A 64-residue minibinder against an ArsR family regulator from Planctomycetia

The surface covered by the binder comprised a largely nonpolar helical face of the target, an ArsR family transcriptional regulator from Planctomycetia, together with a strand near its C-terminus. All structures and outcomes described here were computed, so every gain or loss in binding is a prediction and not a measurement.

Target sequence: MTAAMSQPSEPSDVPGVDACASYLKALADPHRLQIIRALQQGAMSVSDIALLLELEIANASHHLRVLYHAQIVTTHKEGKFVYYDLNPAFLKSKAASSFDFGCCKFDLRNLE

Starting binder sequence: QKQVEEKGGIRMFRVFIYRDKKGNRYSFYPTFPFDDNNEAANEAALRRIEDEAEAFAEALRKLQ

Computed backbone of the complex, before any changes:
């Protein structure tokens, strides 16, 4: 935030805390970690992910939506299908799965 | 396994280190600065991050 601070006393005014917590929360699920692991190998559609993880489509879609809203994944279209991929804006190394969100960093290389 | 540095009025987490059942290492490192003039906000931020980090650690332990 570029504006001058008006008060130092509010807990919600620590810059980056809310964003950092949101990234942690988005990653704090075994299925979402399995999705991250899968996407380290390449972009996948919802159907691909559901099949790989043995999840119902609605369940896989829910988890992908959580990751998308947290900006951990992005989408692109190939023909009529939407594919999810790890967001390259934050990915330091494709092989290492090292994410730098500015407010916090994750090293998830051993997830593979 | 975490560290909080208190020096010159700046406090930071250094790194949270987690292990899964196979012994594989994962790390998480908050990089946001704390407010030297608002200890209550810093402590609330630390508690929030520690609570969320524990949930993350549990997810890693459940990972197949």
């Amino acid at each position: 935030m570029t504006a001058a601070m008006s008060q130092p006393s509010e807990p919600s005014d620590v810059p980056g805390v809310d964003a950092c917590a949101s990234y942690l929360k988005a990653l704090a699920d075994p299925h979402r970690l399995q999705i991250i692991r899968a996407l380290q190998q390449g972009a996948m559609s919802v159907s691909d992910i559901a099949l790989l993880l043995e999840l119902e489509i609605a369940n896989a879609s829910h988890h992908l939506r959580v990751l998308y809203h947290a900006q951990i994944v992005t989408t692109h279209k190939e023909g009529k299908f939407v594919y999810y991929d790890l967001n390259p804006a934050f990915l330091k190394s494709k092989a290492a799965s090292s994410f730098d969100f500015g407010c916090c960093k994750f090293d998830l290389r051993n997830l593979e | 396994q975490k560290q909080v540095e208190e020096k010159g009025g700046i406090r930071m987490f250094r790194v949270f280190i987690y292990r899964d059942k196979k012994g594989n290492r994962y790390s998480f490192y908050p990089t946001f600065p704390f407010d030297d003039n608002n200890e209550a906000a810093n402590e609330a931020a630390l508690r929030r991050i520690e609570d969320e980090a524990e949930a993350f650690a549990e997810a890693l332990r459940k990972l197949q």

The binder's fourth strand initially paired with target residues C103 to D107, while its helix lay along the target from V14 to R37. Each variant was made from, and compared with, the best design so far, termed the parent. Changes always refer to binder residues.

1. F28→L/F32→L/A44→G/A53→M was predicted to be highly unfavorable for binding. L28 kept target L24 and F106 but no longer reached C20 or C104, while L32 lost C20 and the backbone hydrogen bond to C103. The smaller leucines probably underfilled this surface, although the peripheral helix changes may have contributed.

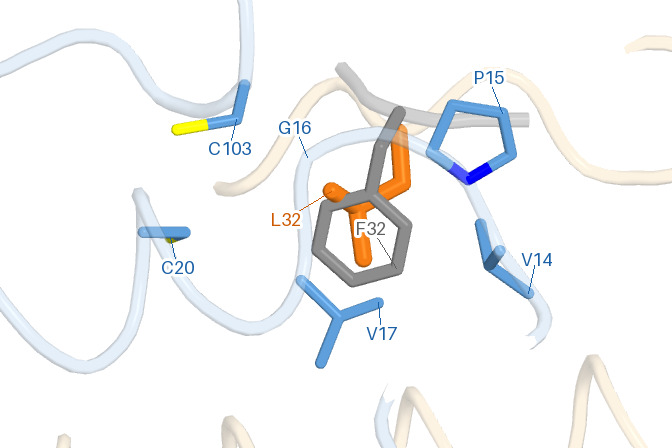
F32→L beside target V14, G16, V17, C20 and C103, with the old side chain gray, the new one orange and target residues blue. Here and below, any dashes link polar atoms that lie close in one sampled model; only those that persist from model to model count as bonds in the text.

2. With R25→A/F56→Q/A59→D/L63→A, predicted affinity fell far below the parent's, and the binder could not be placed reliably. F56 had covered target L24, L27, A28, L33 and F106, a patch presumably ill suited to glutamine. D59 may also have put a like charge beside target D29.

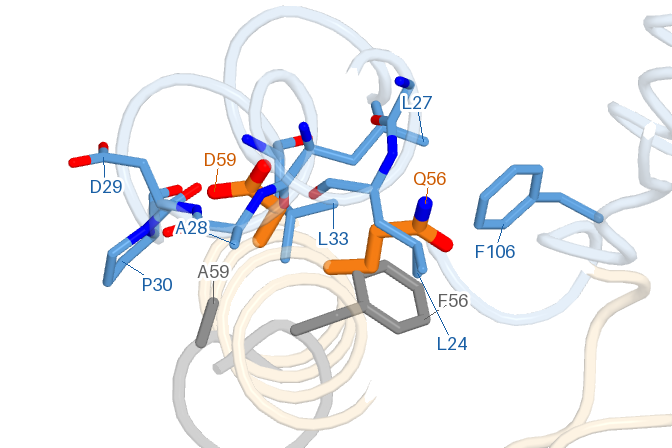
F56→Q/A59→D laid onto the parent's pose, near target L24, L27, A28, D29, L33 and F106.

3. Against the target, the L46→I/R48→K variant was predicted to perform better than the parent and was carried forward. Like the arginine, K48 formed a salt bridge with target D18 and rested against A21, while residue 46 had no lasting target contact. The contacts did not explain the gain.

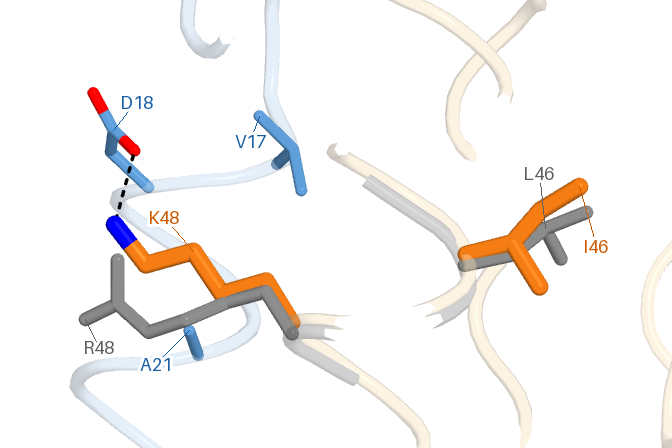
R48→K/L46→I, with target V17, D18 and A21.

4. Introducing Y26→W/F28→W decreased predicted affinity. W26 added target L33 and R37 to the tyrosine's partners, F106 and L108, and W28 retained those of the phenylalanine. Broader contact thus brought no benefit, perhaps because the larger rings fitted less comfortably.

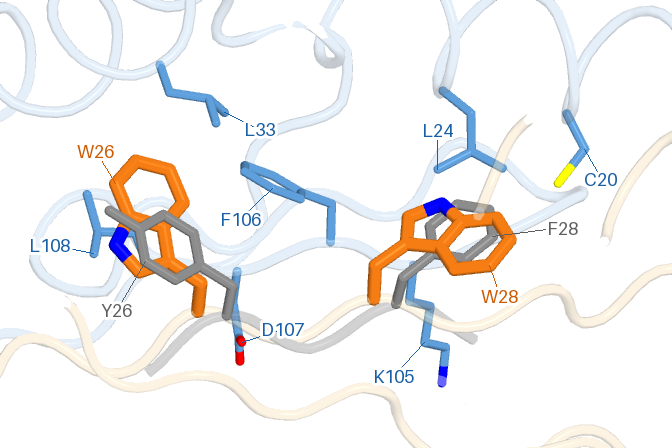
Y26→W/F28→W, with target C20, L24, L33, F106 and L108.

5. E52→T/F56→L was strongly unfavorable for predicted binding. T52 still met target A21, L24 and K25, but without a carboxylate to complement the lysine, and L56 fell short of target L24. The salt bridge from binder D20 to target R37 also disappeared.

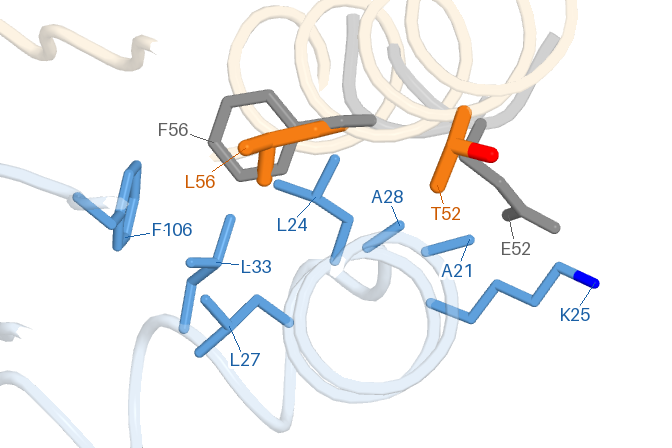
F56→L/E52→T, with target A21, L24, K25, L27, A28, L33 and F106.

6. Computed affinity diminished sharply with F34→G/F56→I. I56 held target L24, L27 and A28 but lost L33 and F106, suggesting that it could not span the patch as the ring had. Residue 34 only grazed target V14, though glycine may have loosened its loop.

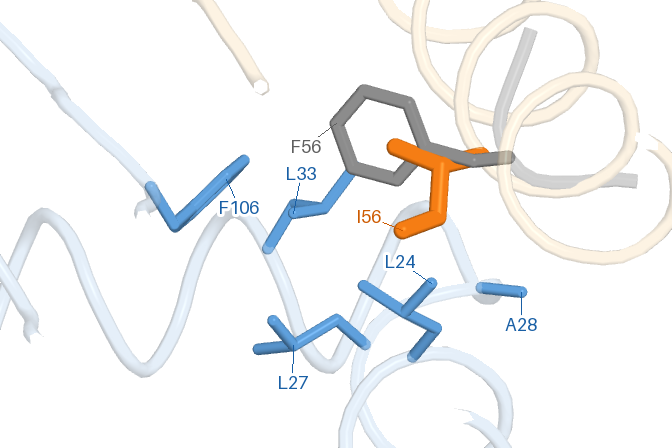
F56→I, with target L24, L27, A28, L33 and F106.

7. The G23→A/E52→D variant performed far worse than the parent in the predictions, with no dependable binding mode. E52 had lain across target A21, L24 and K25, a reach aspartate may have lacked. Alternatively, position 23, at the fringe near target L111, may have needed glycine's backbone freedom.

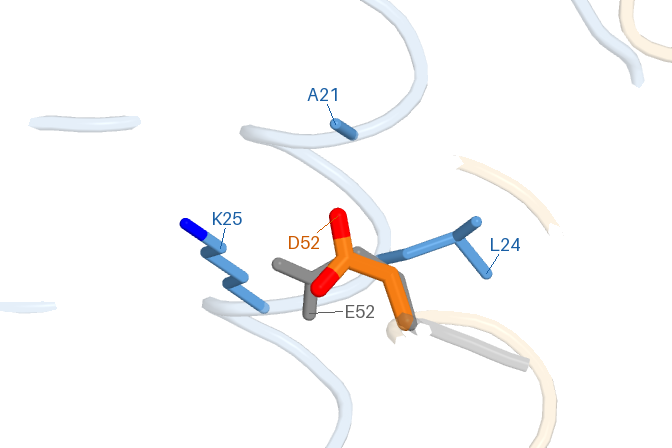
E52→D, with target A21, L24 and K25.

8. Introducing R25→P/Y26→M/F32→I/I49→T greatly decreased predicted affinity and left the binder's position uncertain. Proline lacks an amide hydrogen and could have disrupted the backbone pairing of R25 with target R109. The other changes removed rings that had met target F106, L108 and the V14 to C20 stretch, and brought a hydroxyl toward V17, C20 and A21.

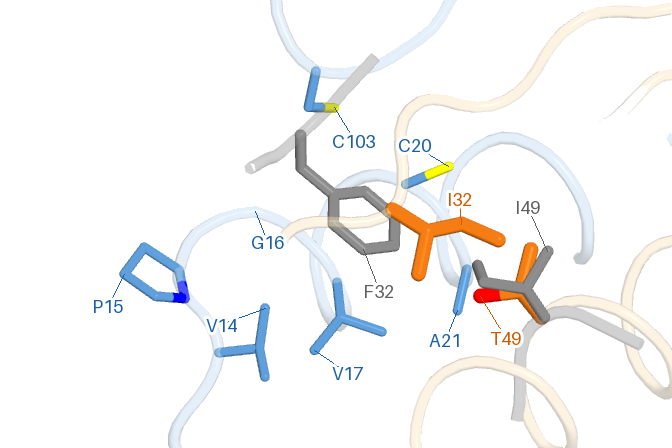
F32→I/I49→T laid onto the parent's pose, near target V14, G16, V17, C20, A21 and C103.

9. P30→R/K62→R was predicted to be very unfavorable, and no reliable complex emerged. Binder P30 had sat against target C20, where a long, charged side chain was probably hard to accommodate. The change at 62, beside target P30, was more conservative.

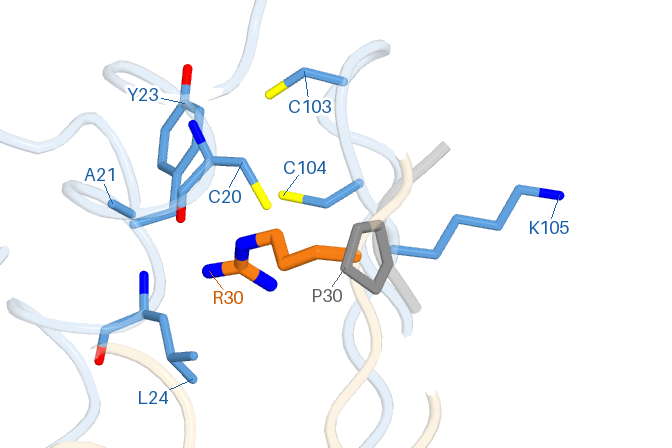
P30→R laid onto the parent's pose, near target C20, L24, C103 and C104.

10. Modelled affinity declined with A41→G/N42→M. M42 made firmer contact with target V14 than asparagine had, whereas G41 lost alanine's faint contacts with P11 and D13. Glycine may have destabilized the binder's helix, but the contacts offered little explanation.

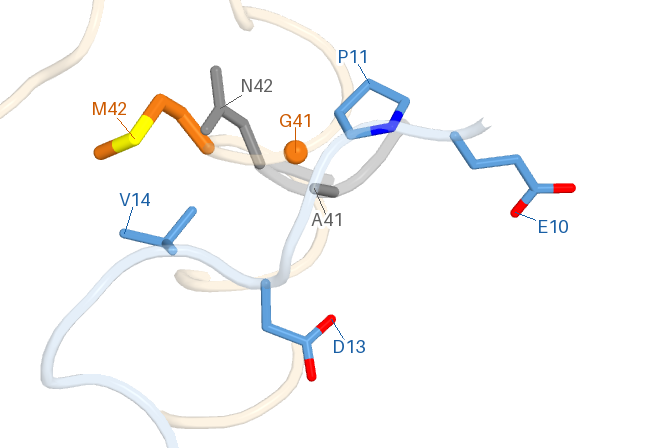
A41→G/N42→M, with target P11, D13 and V14.

11. The Y26→A/N42→L/A44→F/A45→F variant was expected to bind far worse than the parent. The binder shifted on the target, A26 lost target L108, and F45 kept V17 but not V14. A ring in place of the small A45 may have forced the displacement.

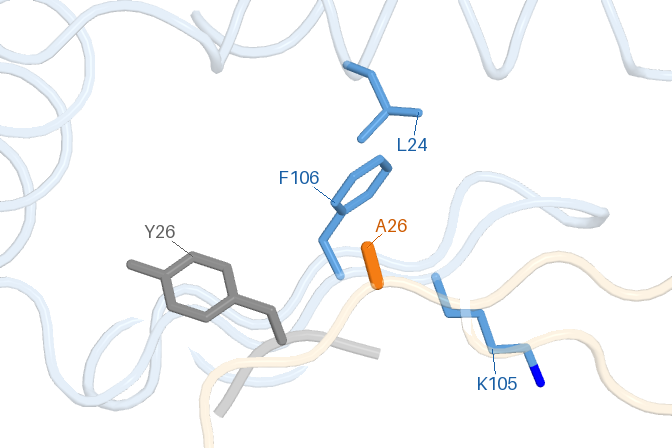
Y26→A, with the parent laid onto the new pose, near target L24, K105 and F106.

12. Introducing F28→M/A55→R lowered predicted affinity. Like leucine before it, M28 retained target L24 and F106 while losing C20 and C104, again suggesting that a ring filled this site better. Residue 55 only brushed target A28 in either form.

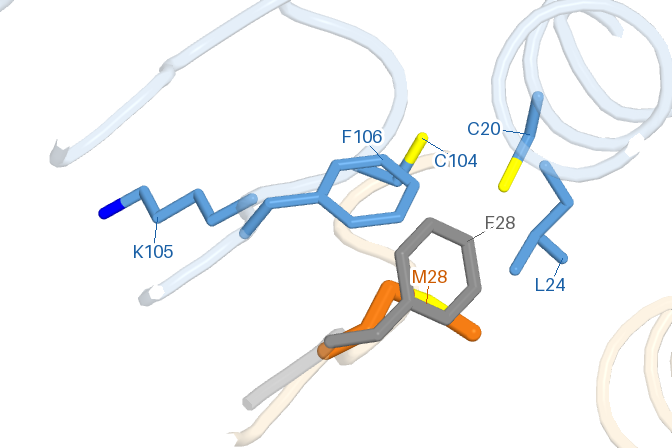
F28→M, with target C20, L24, C104 and F106.

13. S27→G/D35→N/D36→P/R61→A was favorable for predicted binding and became the parent. G27 kept the strand pairing with target D107 and added a further hydrogen bond to it, while binder R25 gained a salt bridge and Y29 a hydrogen bond to the same aspartate. N35 bonded to the backbone of target D13; residues 36 and 61 stayed clear of the target. Removing the serine may have opened access to D107, but no change was tested alone.

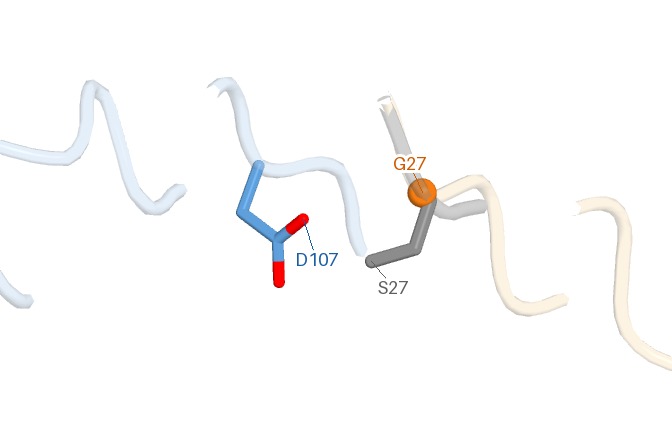
S27→G, with target D107.

14. Predicted affinity dropped steeply with F56→R/K62→R, and the binder could not be positioned with confidence. Arginine would have buried a charge in the nonpolar patch around target L24, L27 and F106. This seemed a likelier cause than the change beside target P30, although K62→R was never isolated.

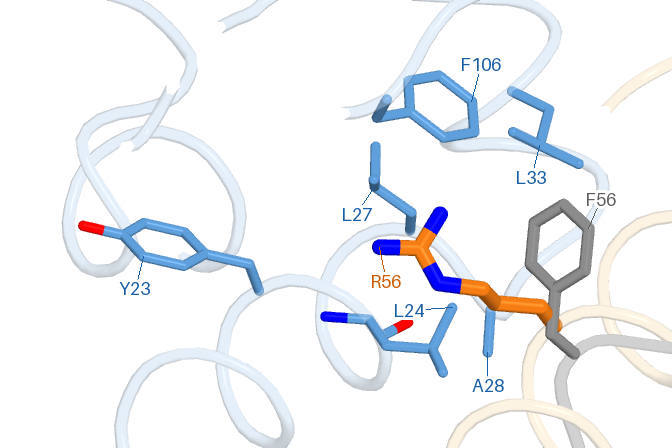
F56→R laid onto the parent's pose, near target L24, L27, A28, L33 and F106.

15. The N24→R/A55→K variant was predicted to perform on par with the parent, which was retained. R24 met target N110 as asparagine had, and K55 remained marginal. Binder R25 lost its bonds to target D107 and R109, but it and Y26 formed new ones to N110, possibly in compensation.

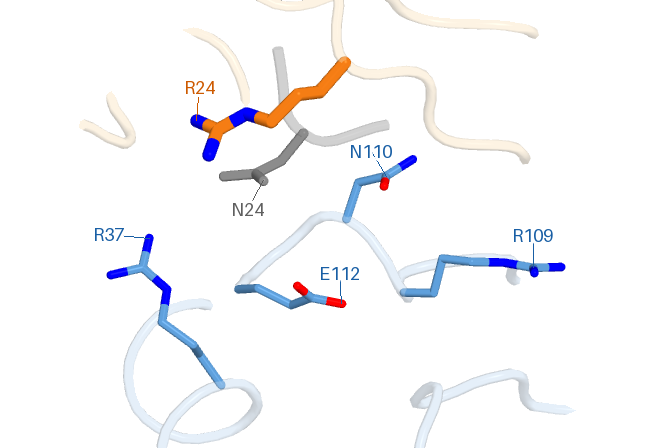
N24→R, with target R37, R109, N110 and E112.

16. Introducing Y26→W/G27→W/N38→Q/L63→A greatly reduced computed affinity. W27 lay against target D107 and R109, apparently displacing the bonds from binder R25 and Y29 to D107. In addition, W26 lost target L33, Q38 lost the hydrogen bond to D13, and A63 no longer reached Q34.

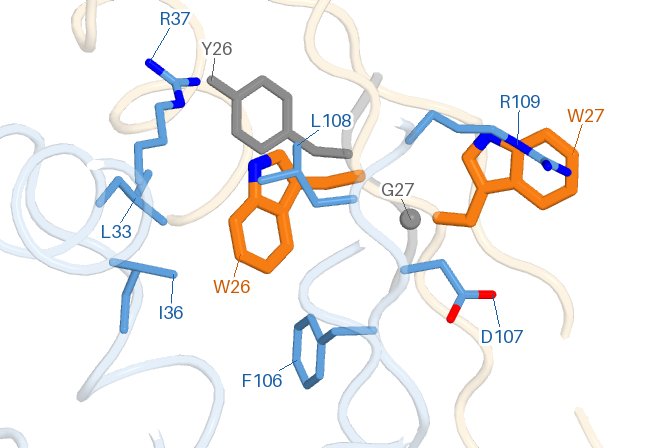
Y26→W/G27→W, with target L33, D107, L108 and R109.

17. R25→E/F56→W was predicted to be severely unfavorable. E25 gave up the salt bridge to target D107 and the pairing with R109, bonding instead to N110. W56 kept target L24 and L27 and reached L108 but lost A28, L33 and F106, suggesting that the larger ring sat differently.

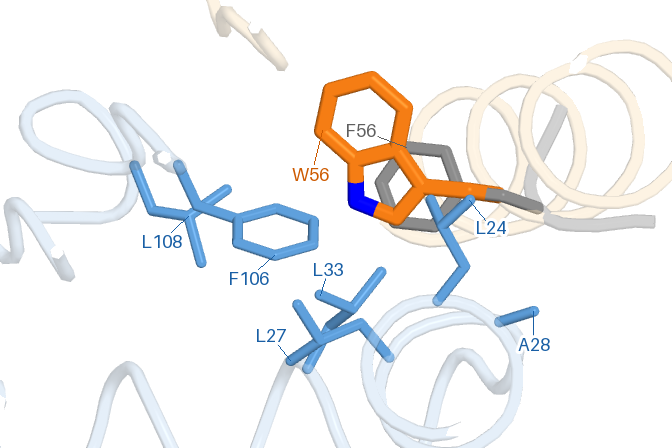
F56→W, with target L24, L27, A28, L33, F106 and L108.

18. With G23→P/A53→E, expected affinity fell far below the parent's, and no trustworthy placement was found. Both original residues had only skimmed the target, at L111 and L24 respectively. Proline may have distorted the binder's backbone, or glutamate may have brought charge too near target L24.

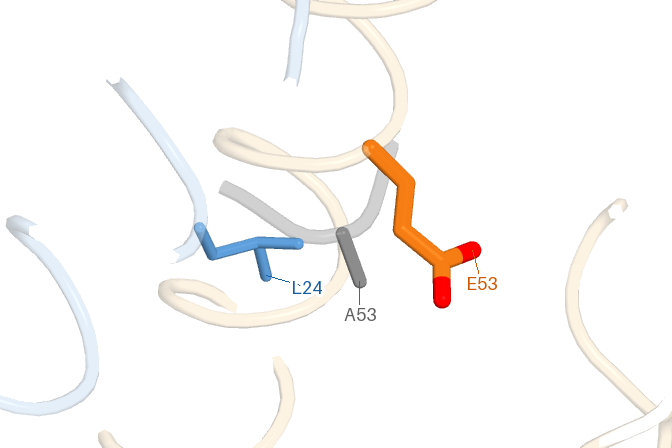
A53→E laid onto the parent's pose, near target L24.

The best design overall was variant 13, which combined L46→I/R48→K with S27→G/D35→N/D36→P/R61→A. It was predicted to bind better than the starting design, through a confidently modelled interface.

Final binder sequence: QKQVEEKGGIRMFRVFIYRDKKGNRYGFYPTFPFNPNNEAANEAAIRKIEDEAEAFAEALAKLQ

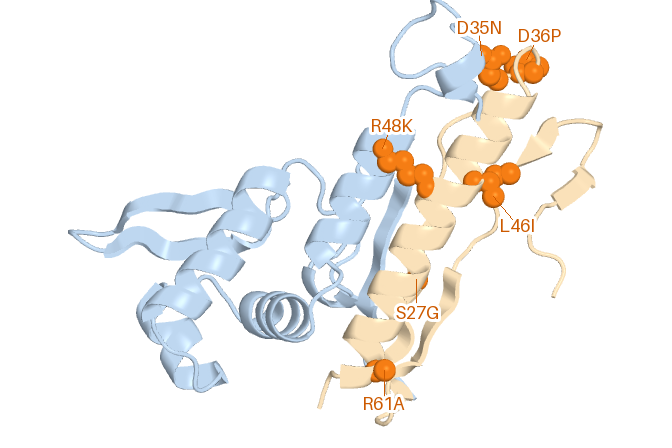
The final complex, with the target pale blue, the binder pale orange and side chains differing from the start as orange spheres.

The predictions favored a binder with phenylalanine at 28, 32 and 56, covering target C20, L24 and C104, the V14 to C20 stretch, and the L24 to L33 patch with F106, respectively. Tyrosine at 26 met target L108, while A45, I49 and the long E52 lined the target helix. The favored strand paired with target C103 to R109, with glycine at 27 leaving D107 accessible to binder R25 and Y29. Binder K48 complemented target D18, and N35 and N38 bonded to D13.

Since changes always came in groups, individual preferences remain inferences. The predictions nevertheless argued against replacing the three phenylalanines with smaller, larger or polar residues, adding bulk at 27, 30 or 45, shortening E52, or substituting G23.